# A minibinder against a DUF402 protein

A phenylalanine on a β-strand stood out in this site, met by binder side chains from both helices and a strand. It belongs to the target, a DUF402 domain-containing protein from Staphylococcaceae. The structures and binding outcomes described here were all computed, and none was measured.

Target sequence: MKEYNVNTYKYDNSIHYSWKSELIEESETYILLKSLPPRKLIHHTRGQTFVYDNASLEFISKSDGFTINTDIYRDGDIEYYCNICSLPILKENNINIVDLDIDMIIDKEGKYYFVDEDEFEINKIKYQYPDSLITKVNHLKENLESLYRNNVFPFDGFLLRNIENLKNYIK

Starting binder, 78 residues: DDDDEFVDEIAERFADRFLRRNLNEEVIYLSDFLDEMESAFRRLLKRRTDYDDDEFDRVVERRQGRAERQLFRYIRRN

Co-folded model of the target and the binder:
Amino acid sequence: MKEYNVNTYKYDNSIHYSWKSELIEESETYILLKSLPPRKLIHHTRGQTFVYDNASLEFISKSDGFTINTDIYRDGDIEYYCNICSLPILKENNINIVDLDIDMIIDKEGKYYFVDEDEFEINKIKYQYPDSLITKVNHLKENLESLYRNNVFPFDGFLLRNIENLKNYIK
Amino acid sequence: DDDDEFVDEIAERFADRFLRRNLNEEVIYLSDFLDEMESAFRRLLKRRTDYDDDEFDRVVERRQGRAERQLFRYIRRN
């Protein structure tokens, strides 16, 4: 069983979050992880550790600049929390990712919307994002939206099957 | 939905209070927040109840689930 420390960073390389996850599978284009309760999210910005009582399925694209976190909620509903980010850098047992502000939420009814676009506008100034990064983020947003709308991997049933497997594992 | 907006408003108020109350704690157990949300929703539903016991429990659980998602999103964003 292989365990990773997932570390997220702000654009200035300051550490933001850390948590531990267990490897389900890894390919040339993605990493799939699970995090079992009690889950410990180290929130470095707040200086606090949050302890969650639920499991999570975590998908990290190695090629397309996004992650997808799917928490197993009390009511059994499925919601995808997708984050636009850098490509992951793997060093030993660490997966290091730069958060690029924008998230896409896909709700239980399959509707999606982007959040934190105001945070992106603030951080453009704060971190002096180059124009090339801004263009890249917009492309990554469009690509992620297209994958979902067209039921392209990992939205082609891959995530749903692995969520079901995780639910059965933790029973 | 009006039900969803109501749940969101309550969850936001309780999340803000919970996080402020725990501002100086090094470790925060989100199960404590969920217990508070359960108690709050059970009290609020009693004032509106036409539900039998099973339906009451299901509605409370749904509302806790929605509050849970709200808090998790908030923590991820901030």

That phenylalanine, target F50, was flanked by the binder's L19, I28, L30 and I75. The binder's short strand paired with target T49 and V51, while its third helix lay across target Y73, R74, E79 and Y81. Each trial was built on and compared with the current lead, initially the starting design.

## The loop and the third helix

Trial 1, E26G, ranked lower. This binder loop position kept its backbone hydrogen bond with target T49, but the third helix lost packing against target R74. Glycine may have loosened the approach to the paired strand, although the local contacts showed no cause.

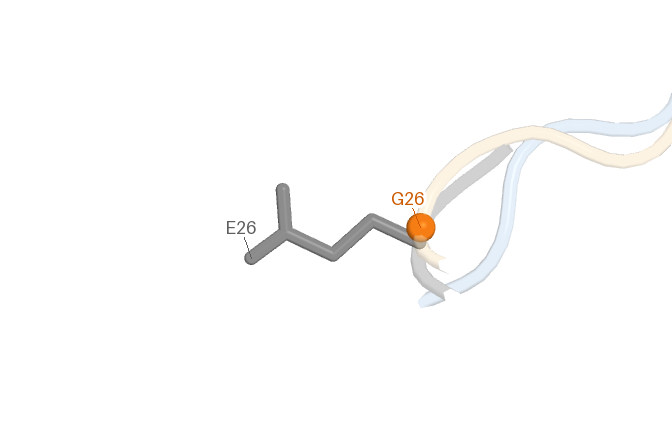
E26G, with no target residue near enough to draw; in the close-ups, old side chains are gray, new ones orange and target residues blue. Throughout, dashed lines are the polar contacts of just the one model drawn; only those that persist from model to model count as bonds in the text.

In trial 2, E25N+G65N left the ranking about level, and the starting design stayed. Loop position 25 still bonded to target Q48 through the backbone. In the third helix, N65 gained a hydrogen bond to target D75, but binder R69 lost its salt bridge to the same aspartate, perhaps an even exchange.

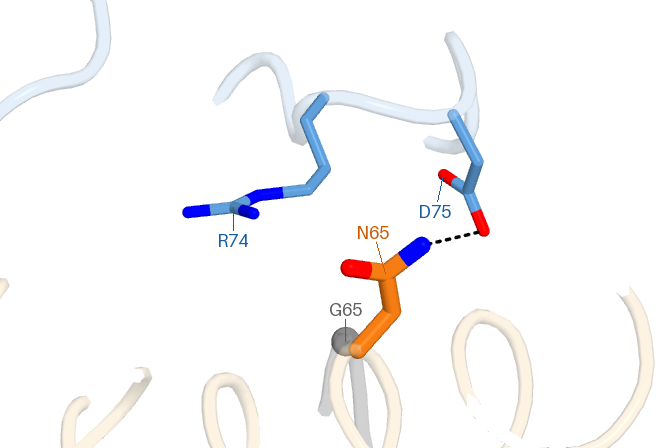
G65N beside target R74 and D75.

E26G+R73F, trial 3, was predicted to bind more weakly. In the third helix, phenylalanine preserved the arginine's packing on target Y81 and I105 but could not form its salt bridge with target E79. Since E26G had already lost ground alone, the cost of R73F remained uncertain.

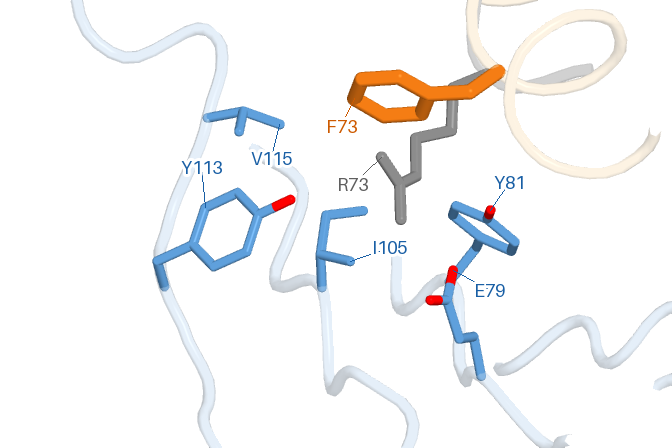
R73F among target E79, Y81, I105, Y113 and V115.

Trial 4 combined E26F+N78R and was inferior by the score. F26 added nothing to the existing backbone bond, and the binder's last residue, now arginine, made a backbone hydrogen bond to target H43. Packing on target R74 again diminished, with neither replacement clearly responsible.

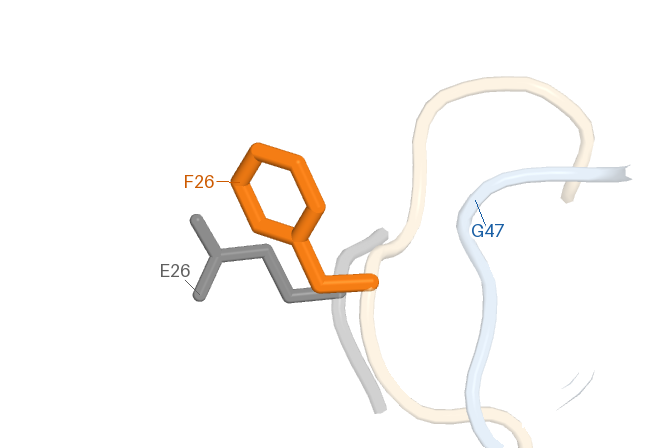
E26F near target G47.

## Around target F50 and R74

With V27L+I75N, trial 5 ranked far lower. L27, in the binder's strand, made fuller contact with target T49 and V51. N75 still touched target F50 but lost the backbone bond to target Y17, and the binder shifted on the target. A polar amide plausibly suited this aromatic neighborhood less well than isoleucine, though the replacement was not tested alone.

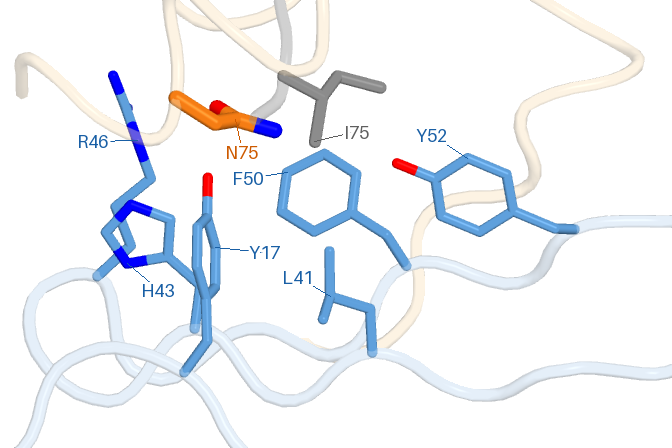
I75N among target Y17, L41, H43, R46, F50 and Y52.

Trial 6, L34F in the second helix, was predicted to bind more weakly. The ring lay against target R74, as the leucine had. However, binder L30 lost contact with target F50, and binder E68 came near the like-charged target D53, suggesting an unhelpful rearrangement around the new ring.

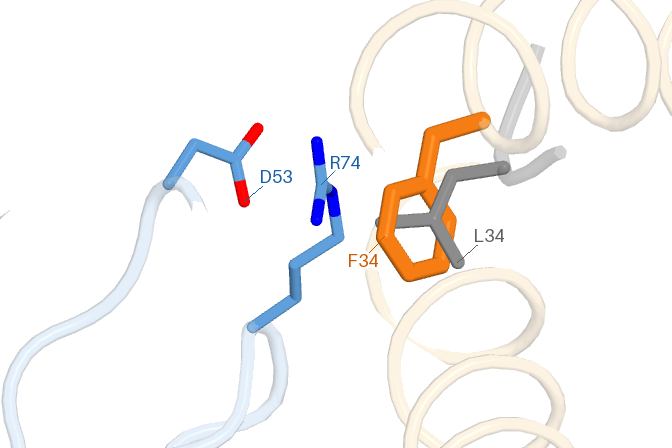
L34F with target D53 and R74.

L19Y+I75M proved far inferior by the score in trial 7. In the first helix, Y19 gave up target F50 to pack against and hydrogen-bond with target R46. M75 stayed on F50 but lost the backbone bonds to target Y17 and H43. Binder L30 also left F50, so the likely cost was a disrupted hydrophobic cluster.

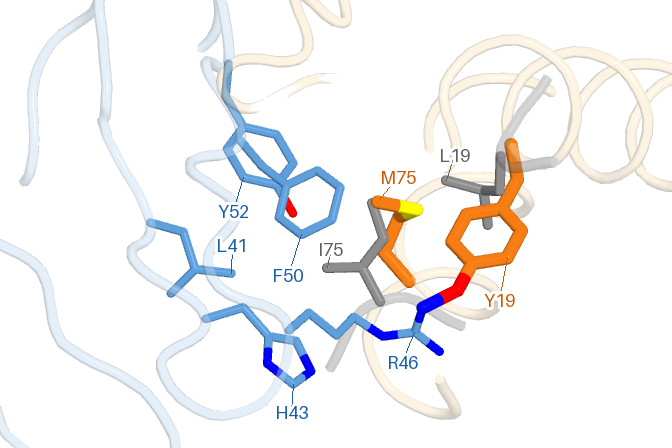
I75M and L19Y around target L41, H43, R46, F50 and Y52.

Trial 8, L19Q+R62P, ranked lower. Glutamine abandoned the leucine's contact with target F50 and found no lasting substitute. Position 62 had only grazed target D75, but proline lacks the backbone NH that a helix uses and may have strained the third helix. Either replacement could explain the decline.

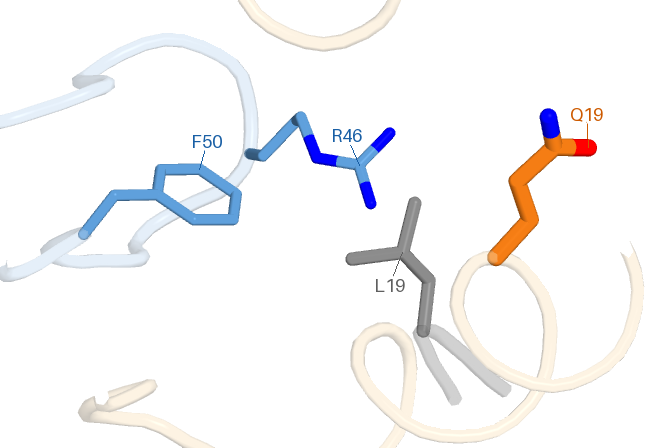
L19Q near target R46 and F50.

In trial 9, L23R+I28V was predicted to bind more tightly and became the current lead. R23 kept the loop's backbone bond to target Q48. V28 retained both the strand pairing with target T49 and V51 and the packing on target F50. Valine suits β-strands and arginine suits exposed loops, but no new contact explained the gain.

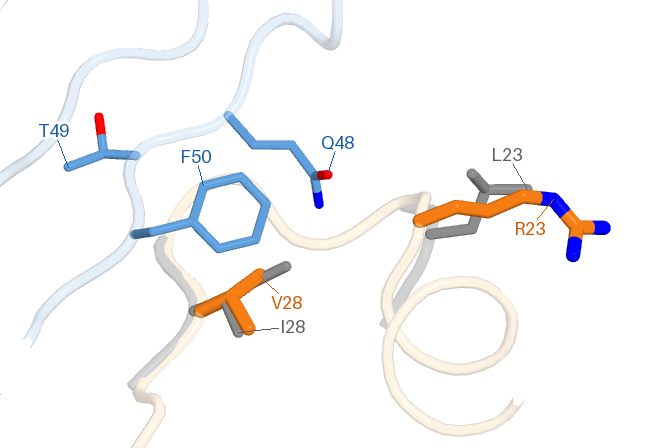
I28V and L23R alongside target Q48, T49 and F50.

## Charged patches and the paired strand

E61T, trial 10, scored about the same and was not kept. In the current lead, this third-helix glutamate had scarcely reached target R74 and D75. Threonine rested against R74, apparently too peripheral a contact to matter.

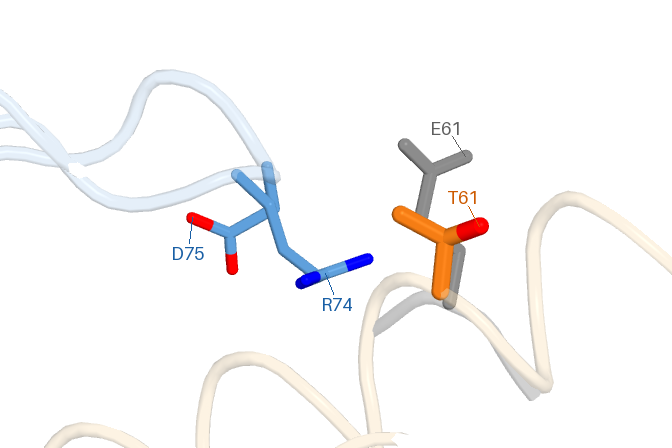
E61T beside target R74 and D75.

Trial 11, R69E+R73L, was predicted to bind far more weakly. The two binder arginines had formed salt bridges with target D75 and E79, respectively. Now E69 faced the like charge of E79, L73 only brushed target I105, and the binder moved on the surface. This acidic patch appeared to need positive partners.

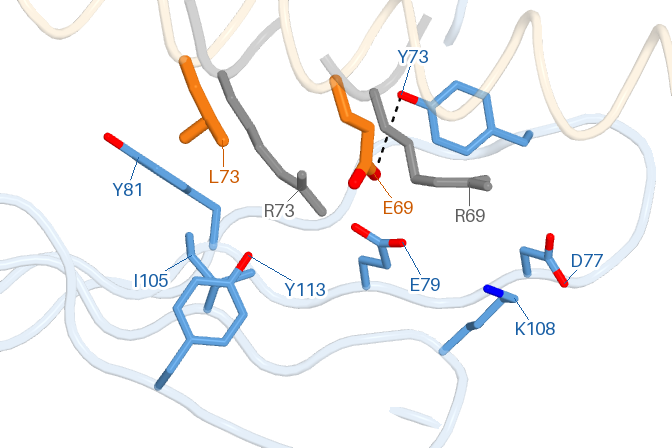
R69E and R73L facing target Y73, D77, E79, Y81, I105, K108 and Y113.

V27E made no appreciable difference to the ranking in trial 12 and was set aside. The valine had lightly touched target T49 and V51, whereas glutamate formed a salt bridge with target K40. Exposed ion pairs compete with water, which may explain the lack of benefit.

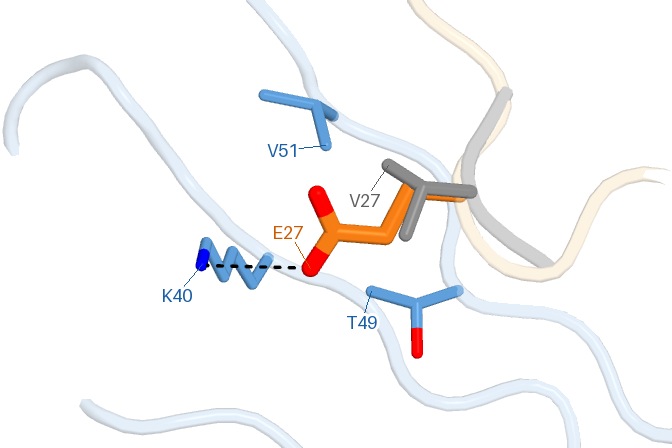
V27E with target K40, T49 and V51.

For trial 13, V28N+S31K ranked far lower. N28 maintained the strand pairing and still touched target F50, while K31, in the second helix, remained marginal near target D53. The contacts thus explained little. Asparagine is more polar than valine and a poorer strand former, making it a plausible but unproven cause.

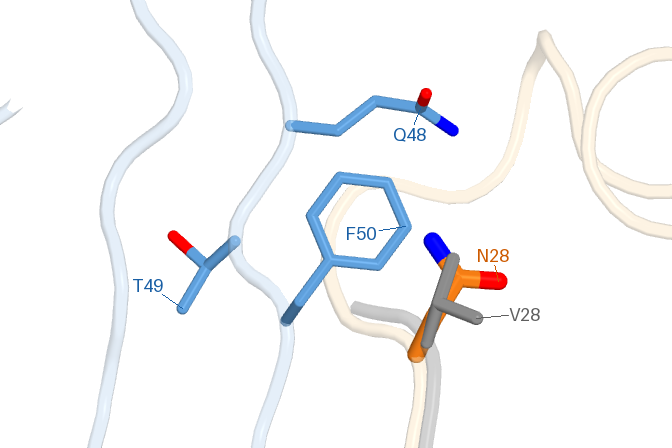
V28N against target Q48, T49 and F50.

Trial 14, R69E+R76Y, was far inferior by the score. Binder E69 again lost the bridge to target D75 and approached target E79. Further along the helix, Y76 packed against target Y17, L41 and Y81 but surrendered the arginine's salt bridge with target D71. Added aromatic contact apparently could not offset the poorer charge match.

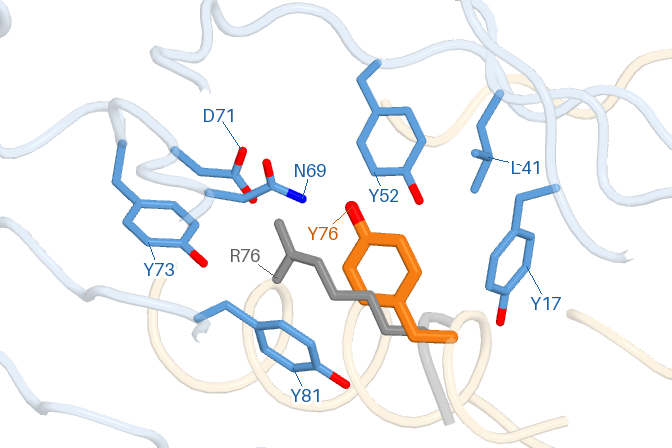
R76Y among target Y17, L41, Y52, N69, D71, Y73 and Y81.

## The flanks at target R74 and H43

L34Y ranked higher in trial 15 and was carried forward. Leucine had only skimmed target R74 in the current lead. Tyrosine packed against it, and binder E68 gained a salt bridge to it, although binder R69 lost its bridge to target D75. Because phenylalanine had fared worse here, a ring alone seemed insufficient. The hydroxyl may have suited these polar surroundings, but the two trials also began from different leads.

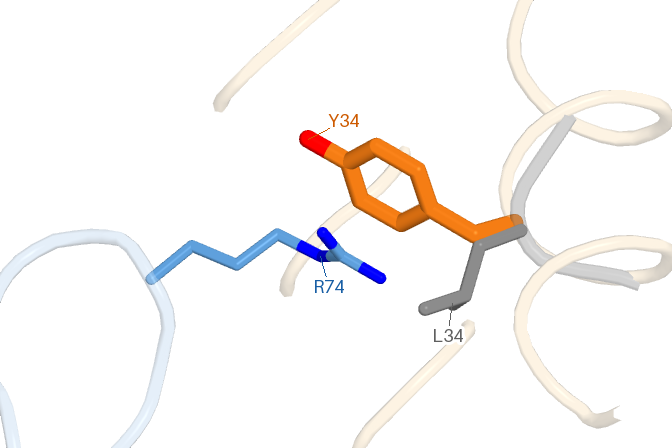
L34Y next to target R74.

Trial 16, R66Q+N78L, was predicted to bind more tightly and was adopted. Third-helix position 66 had no persistent target contact before or after. At the binder's end, L78 kept the backbone bond to target H43, added another to target H16, and packed on target H43, R46 and F50. Binder R23 also reached target R46, bonding to its backbone despite their like charges. Extending the hydrophobic cluster was the likeliest benefit, though Q66 may have contributed.

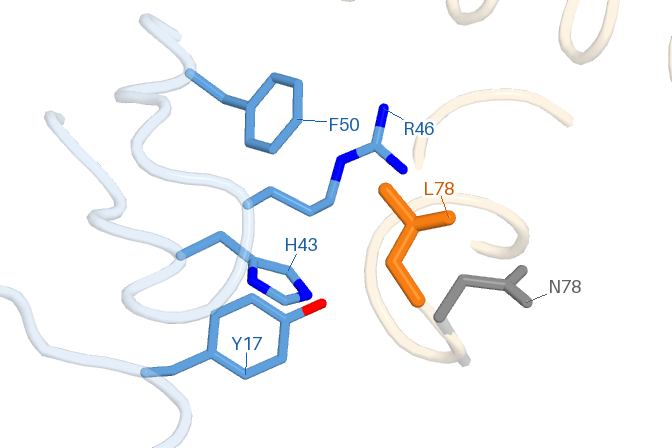
N78L with target Y17, H43, R46 and F50.

## The whole interface

The best design carried L23R+I28V+L34Y+R66Q+N78L. It ranked far higher than the start, and its interface was predicted with confidence.

Final binder: DDDDEFVDEIAERFADRFLRRNRNEEVVYLSDFYDEMESAFRRLLKRRTDYDDDEFDRVVERRQGQAERQLFRYIRRL

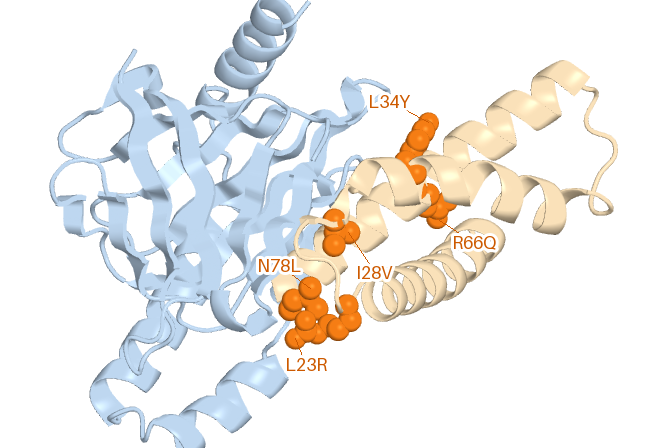
The final complex, with the target pale blue, the binder pale orange and the side chains that differ from the start as orange spheres.

The predictions favored aliphatic side chains around target F50, supplied by binder L19, V28, L30, I75 and L78, together with backbone pairing to target T49 and V51. Binder F72 rested on target Y52 and Y73 throughout the leads, though it was never replaced. Charge matching was favored nearby: binder R73 and R76 met target E79 and D71, while binder Y34 and E68 engaged target R74.

The predictions disfavored glycine at binder position 26 and phenylalanine at 34. On the evidence of paired replacements only, they also argued against polar residues at 19, 28 and 75, methionine at 75, glutamate at 69, and removing the arginines at 73 and 76. Extra peripheral contacts from positions 27 and 61 brought no predicted advantage.